Engineer: The target is a DUF7344 domain-containing protein from Halobacteria: MTSSSPPSDSAVLSPLSLDTVLELLANQRRRFALYSLLTADGSSVEFEPLIEDVATLEAALTEDALTRERYQDVAADLYQWHLPVLDDVGIIDYDPRQDLIRVFEDSCLRKWTLRVQQDEFL

The starting binder is a nanobody: QLQLVESGGGLVQPGGSLRLSCEASGSTISTASLAWYRQAPGKQRELVAWISRRGYTVYADSVKGRFTISRDNAKNTVYLQMNSLRPEDTAIYYCAAWRKTGGRFDNHWGKGTPVTVSS

A model of the two together, with the target as the first chain:
């Protein structure tokens, strides 16, 4: 059960284990990022729209304003923690210089993310 | 500049349906996330439904399967389709929008439209 060490040819990787998928889904901000990333119809998502999706959902849940502070906090957290985690398991590849995230499909992750999204508490 | 005006509220019997509209003016909603909130008398305002700028949605547990939020960017309007209405859905319903344009952060609320579900 190994999903964290992709070969240099990452186009065909082993599916993520259920344990890995559940770990990815155990953090609220990371779930919100995944909802945005996996909703994209194409294979790429820009970094700023991702931040906006996460920050506005967080603001809506707390009946709060979208502020520069919230936006910057979400951006820093995604950049420093959540995107690296997603990159390490091989479901994204991102280049901060180009503000672009490539998203790779994993059927287990997509299935569980959609189910969890249906149960996301407001 | 962005202004939000809700409409479509009214009196409806339990089990009935209403469609709320929130029309925006002054700027486009295409770059905004939108939500519906409601506030019943004597209660705190609560989020009902939220829709991202790209169309993914989140719902309150109490309305899942009965309410649908949607957006029509061409008409600059967000909707809330409310089916199988119950007396506990009685509230004033508010539209809200969040938008970032460059370095500016815009947060807007409508004035609300009342919905009453009663026999």
């Amino acid at each position: 059960m190994t999903s964290s060490s992709p070969p240099s040819d990452s186009a065909v990787l082993s599916p993520l284990s259920l344990d890995t998928v559940l770990e990815l889904l155990a953090n609220q901000r990371r779930r919100f990022a995944l909802y945005s990333l996996l909703t994209a119809d194409g294979s790429s998502v820009e970094f700023e729209p991702l931040i906006e999706d996460v920050a506005t959902l967080e603001a809506a849940l707390t009946e709060d304003a979208l502020t520069r502070e919230r936006y910057q906090d979400v951006a820093a957290d995604l950049y420093q923690w959540h995107l690296p985690v997603l990159d390490d398991v091989g479901i994204i590849d991102y280049d901060p210089r180009q503000d672009l995230i490539r998203v790779f499909e994993d059927s287990c992750l997509r299935k569980w993310t959609l189910r969890v999204q249906q149960d996301e508490f407001l | 500049q962005l202004q939000l005006v809700e409409s479509g509220g009214g009196l409806v019997q339990p089990g009935g349906s209403l469609r709320l509209s929130c029309e925006a003016s002054g700027s486009t909603i295409s770059t905004a996330s939108l939500a519906w909130y409601r506030q019943a008398p004597g209660k705190q305002r609560e989020l009902v439904a939220w829709i991202s700028r790209r169309g993914y949605t989140v719902y309150a547990d109490s309305v899942k399967g009965r309410f649908t939020i949607s957006r029509d960017n061409a008409k600059n309007t967000v909707y809330l389709q409310m089916n199988s209405l119950r007396p506990e859905d009685t509230a004033i319903y508010y539209c809200a929008a969040w938008r970032k344009t460059g370095g500016r952060f815009d947060n807007h609320w409508g004035k609300g439209t009342p919905v009453t579900v009663s026999s």

How does it sit?

Analyst: Every complex here is a computed model, and every binding outcome is a prediction rather than a measurement. Numbering runs sequentially along each chain, without an antibody scheme.

The binder's Trp50 in CDR2 and Trp98 in CDR3 rest on the target helix carrying Thr56 and Ala60. Binder Arg53, Arg54 and framework Arg45 form salt bridges with target Glu52, Asp53 and Glu63, respectively. CDR3's Phe105 and Asn107 lie along the target loop around Leu66.

Engineer: Should I expect Y56L+W98K to leave binding intact, or change it?

Analyst: Expect a large change for the worse. Originally, binder Tyr56 touches target Tyr35 and Thr39, while Trp98 covers target Thr56, Ala59, Ala60 and Leu66 and hydrogen-bonds to the Asp64 backbone. The variant docks differently, with Leu56 against target Ala60 and Glu63, and Lys98 against target Leu122. This step cannot separate the two changes.

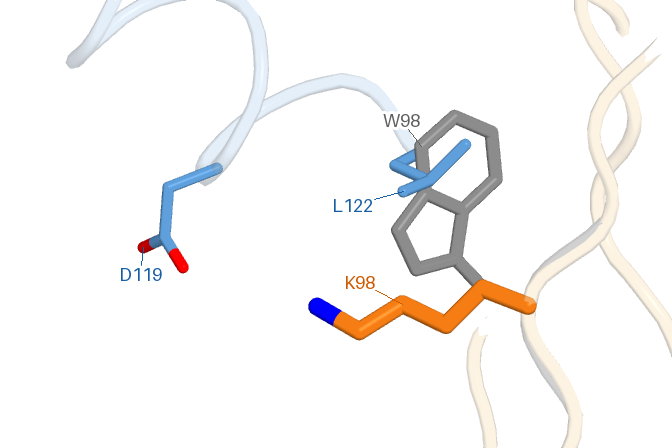
W98K near target Asp119 and Leu122, with the old binder laid onto the new pose, the old side chain gray, the new one orange and target residues blue. In every panel, a dashed line is a polar contact in that particular model; some don't hold up in repeat predictions, and the text doesn't count them.

Engineer: What is the expected affinity change for K100H?

Analyst: None to speak of. The CDR3 lysine leans on target Glu52 and Tyr71. Histidine keeps the Tyr71 contact and hydrogen-bonds to Glu52, apparently an even trade. The starting design remains the reference.

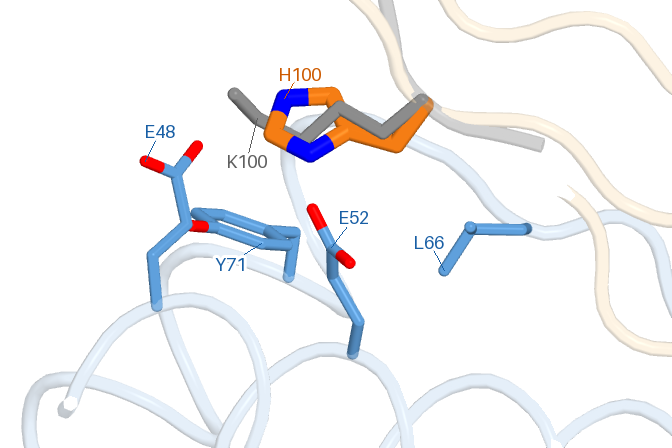
K100H beside target Glu48, Glu52, Leu66 and Tyr71.

Engineer: Is W50K+S52T likely to make the binder stickier?

Analyst: No, likely far less sticky. Binder Trp50 spans target Thr56, Leu57 and Ala60, while Ser52 only grazes target Asp53. The variant cannot be placed reliably. A charged lysine probably suits that largely nonpolar patch poorly, though the threonine may contribute.

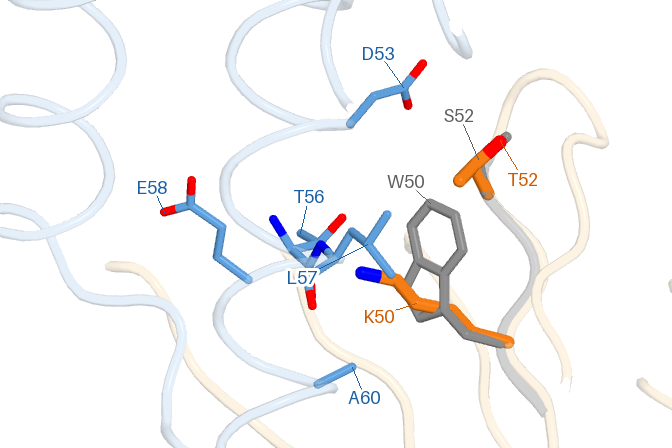
W50K+S52T laid onto the earlier pose, near target Asp53, Thr56, Leu57 and Ala60.

Engineer: Is Y56K+N107Y worth pursuing for binding?

Analyst: No, it is predicted to bind much worse. It removes the binder's ring beside target Tyr35 and Thr39, along with an asparagine that touches target Ala65 and hydrogen-bonds to the Leu66 backbone. No dependable arrangement emerges, so the new contacts are unknown.

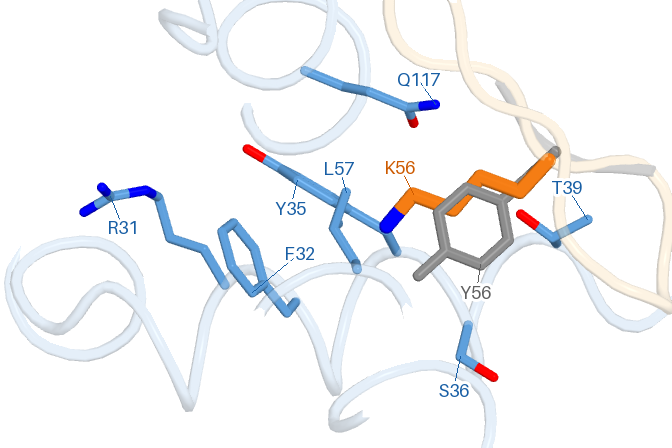
Y56K laid onto the earlier pose, near target Tyr35, Ser36 and Thr39.

Engineer: Where does T31K+V58L stand relative to the reference?

Analyst: Level with it in predicted binding, so neither change is kept. Position 31 in CDR1 makes no consistent contact with either side chain. In CDR2, Leu58 retains valine's contact with target Leu57 and also reaches Gln117 and Leu122, without evident benefit.

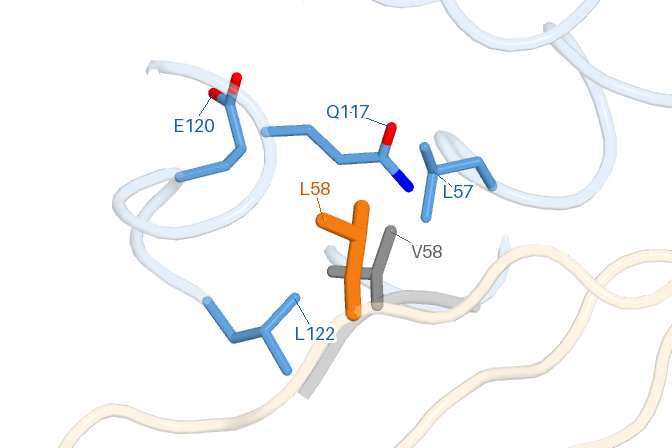
V58L beside target Leu57, Gln117 and Leu122.

Engineer: Should I expect V58N to leave binding intact?

Analyst: No, expect it to become much weaker. Asparagine leaves target Leu57 for Leu122, and binder Tyr37, Arg45 and Trp98 lose their packing against target Ala60, Glu63 and Ala59, respectively. Since leucine is tolerated here, the likely problem is a polar amide in greasy surroundings.

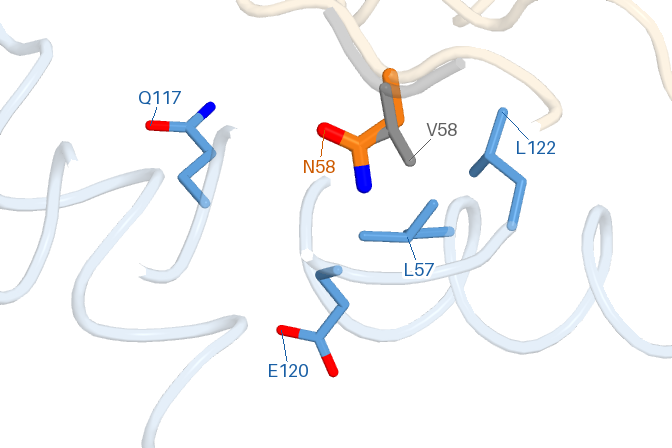
V58N beside target Leu57, Gln117 and Leu122.

Engineer: What affinity change is expected for S52N+V58A?

Analyst: A predicted increase, making this the new reference. Binder Asn52 hydrogen-bonds to target Asp53, which the shorter serine hardly reaches. Position 58, now alanine, trades target Leu57 for Phe121.

Nearby, binder Tyr59 pairs backbone to backbone with that phenylalanine. Binder Lys64 and Tyr56 gain hydrogen bonds to the target backbone at Asp119 and Thr39, although Tyr56 leaves target Tyr35. The small alanine may let the target's tail settle closer, but neither change can take the credit alone.

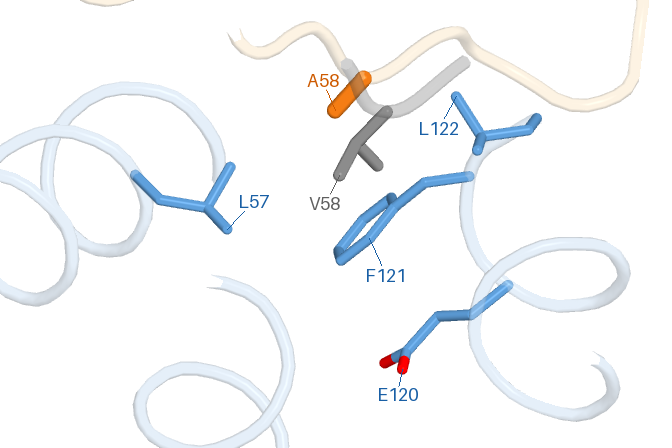
V58A beside target Leu57, Glu120, Phe121 and Leu122.

Engineer: Is G103Q+N107L likely to make this reference stickier?

Analyst: No, predicted binding falls sharply, and the variant has no trustworthy placement. Binder Gly103 only brushes target Arg68, whereas Asn107 bonds to the target's Leu66 backbone. A leucine side chain cannot make that bond, and replacing glycine may also restrict CDR3's shape.

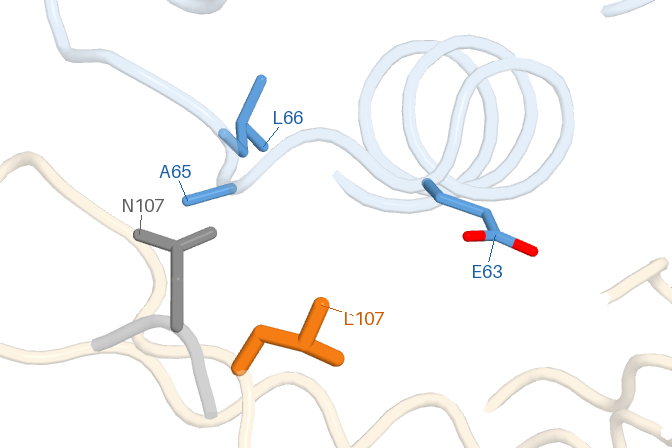
N107L beside target Glu63, Ala65 and Leu66.

Engineer: Is N52Y+R54L worth pursuing?

Analyst: No, its modelled binding is far worse. In the reference, both binder residues engage target Asp53, Asn52 by a hydrogen bond and Arg54 by a salt bridge, and the arginine also bonds to target Ser36. The variant's position is uncertain, but a bulky ring and an uncharged leucine plausibly leave that carboxylate short of partners.

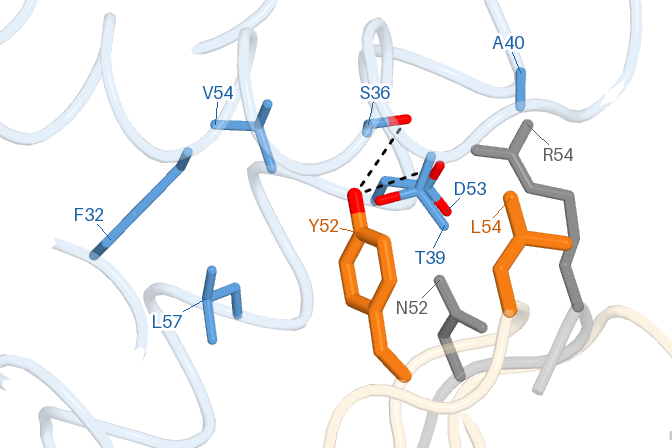
N52Y+R54L near target Ser36, Thr39 and Asp53.

Engineer: Where does N107V stand against the reference?

Analyst: Far behind in the predictions. Valine still touches target Ala65 but loses both the packing and the backbone hydrogen bond at Leu66. Binder Arg45 also loses its salt bridge to target Glu63, and binder Arg104 approaches the like-charged target Arg68. This single change suggests that the asparagine's amide helps align CDR3 with the target loop.

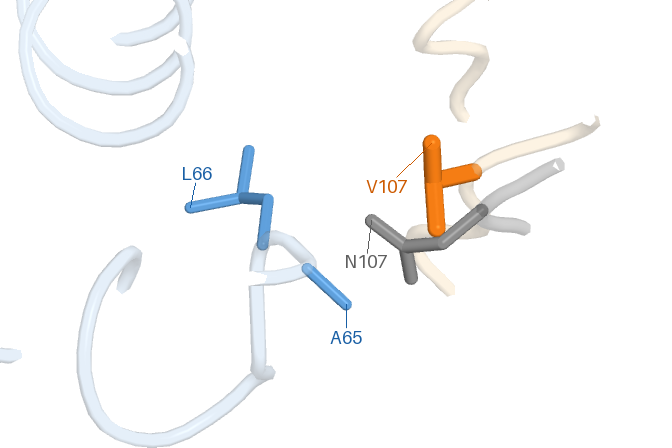
N107V beside target Ala65 and Leu66.

Engineer: Should I expect S33H+W50I to preserve binding, or alter it?

Analyst: Expect it to get much worse. In CDR1, Ser33 hydrogen-bonds to target Thr56, while histidine touches that residue but bonds to Glu52 instead. Ile50 keeps only target Leu57 from tryptophan's patch. Binder Arg53 gains contacts with target Pro49 and Asp53, but the framework salt bridge to target Glu63 disappears. Reduced helix coverage may explain the result, though the histidine could share the blame.

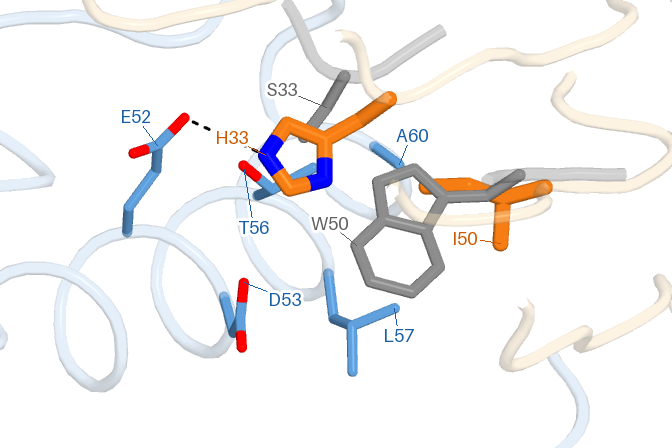
S33H+W50I near target Glu52, Thr56, Leu57 and Ala60.

Engineer: What is the expected affinity change for Y56L alone?

Analyst: An increase, so it joins S52N+V58A in the reference. Tyrosine's hydrogen bond to the target's Thr39 backbone goes, but leucine nestles against Tyr35 and Ser36 as well as Thr39. A compact, nonpolar side chain seems to fit this helix face better. The first step includes this same change, which shows how a poor combination can contain a piece that is useful in another setting.

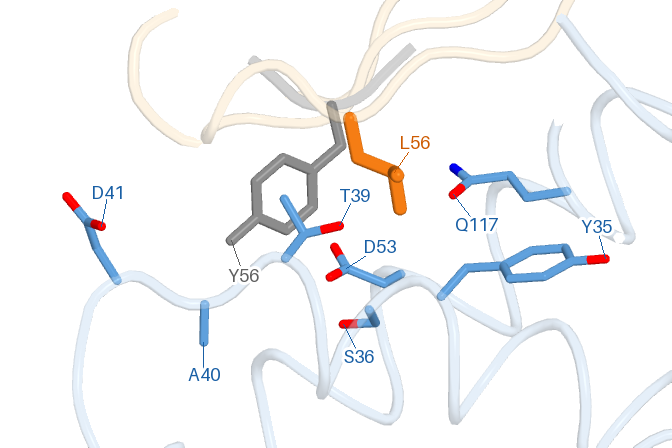
Y56L beside target Tyr35, Ser36 and Thr39.

Engineer: Is R53P+W98K likely to make the binder stickier?

Analyst: No, likely much less sticky. Proline gives up the salt bridge to target Glu52 and finds no lasting contact. Lys98 merely skims that glutamate, in place of tryptophan's broad footprint. Binder Ser33 and Tyr37 also lose their hydrogen bonds to target Thr56 and Ala60, so the disruption spreads beyond the changed positions.

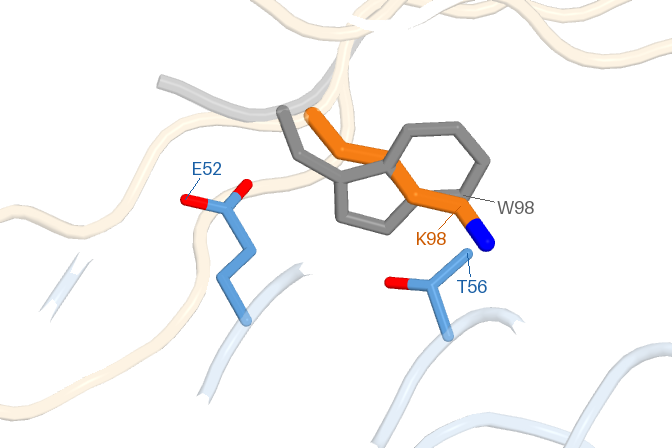
W98K near target Glu52 and Thr56, with the old binder laid onto the new pose.

Engineer: Is G103D worth pursuing?

Analyst: Not for binding, which is predicted to stay about the same, so glycine remains. Both residues hydrogen-bond to target Arg68 through the binder's backbone. Aspartate might seem a natural partner for arginine, but no salt bridge appears.

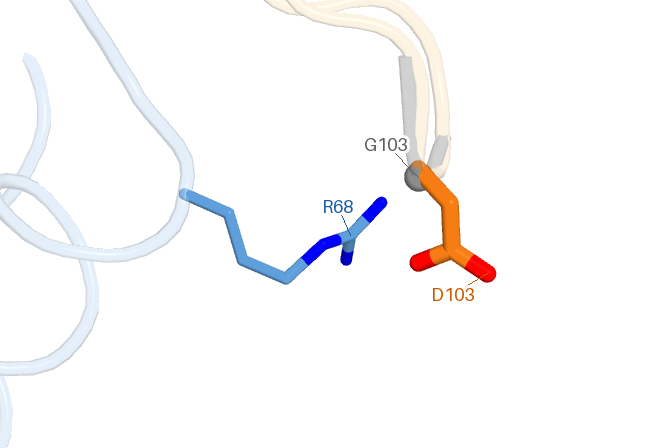
G103D beside target Arg68.

Engineer: Where does W98K alone stand relative to the reference?

Analyst: Far behind in predicted binding, with no credible docking arrangement. The binder's tryptophan bridges the target helix at Thr56, Ala59 and Ala60 and the loop at Asp64 and Leu66. A slender, charged lysine presumably cannot replace that broad ring. This change alone could therefore account for both earlier losses involving it.

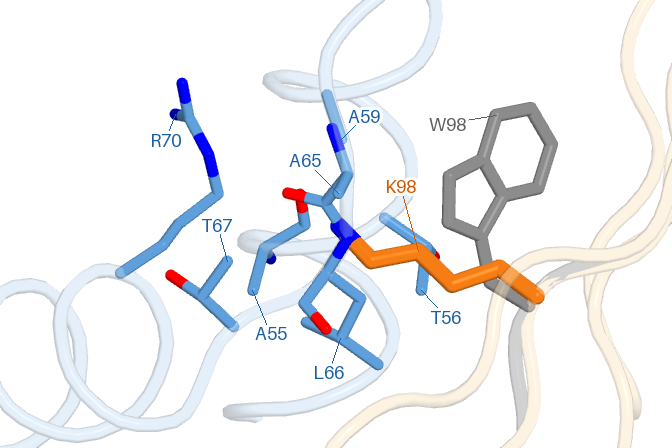
W98K laid onto the earlier pose, near target Thr56, Ala59 and Leu66.

Engineer: Which design is best overall?

Analyst: The one carrying S52N+Y56L+V58A, predicted to bind far better than the start: QLQLVESGGGLVQPGGSLRLSCEASGSTISTASLAWYRQAPGKQRELVAWINRRGLTAYADSVKGRFTISRDNAKNTVYLQMNSLRPEDTAIYYCAAWRKTGGRFDNHWGKGTPVTVSS

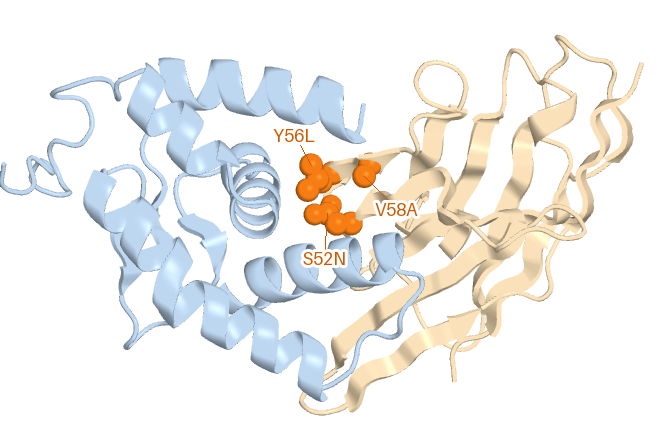
The final complex, with the target pale blue, the binder pale orange and the S52N+Y56L+V58A side chains as orange spheres.

Engineer: What does this target want from a binder?

Analyst: The predictions favor broad aromatic side chains at binder positions 50 and 98, covering the target helix around Thr56 and Ala60, and asparagine at 107, bonded to the target's Leu66 backbone. Single changes support Trp98 and Asn107, while the case for Trp50 rests on paired ones.

They also favor polar and positive partners for the target's acids, as binder Arg45, Asn52, Arg53 and Arg54 provide, though none is tested alone. Leucine suits binder position 56, and 58 prefers a nonpolar residue, with alanine favored alongside Asn52. Binder positions 31, 100 and 103 tolerate some variation. The changes to avoid are lysine at 98, a polar amide at 58, a hydrophobic replacement at 107 and, less certainly, losing the ring at 50 or the partners of target Asp53.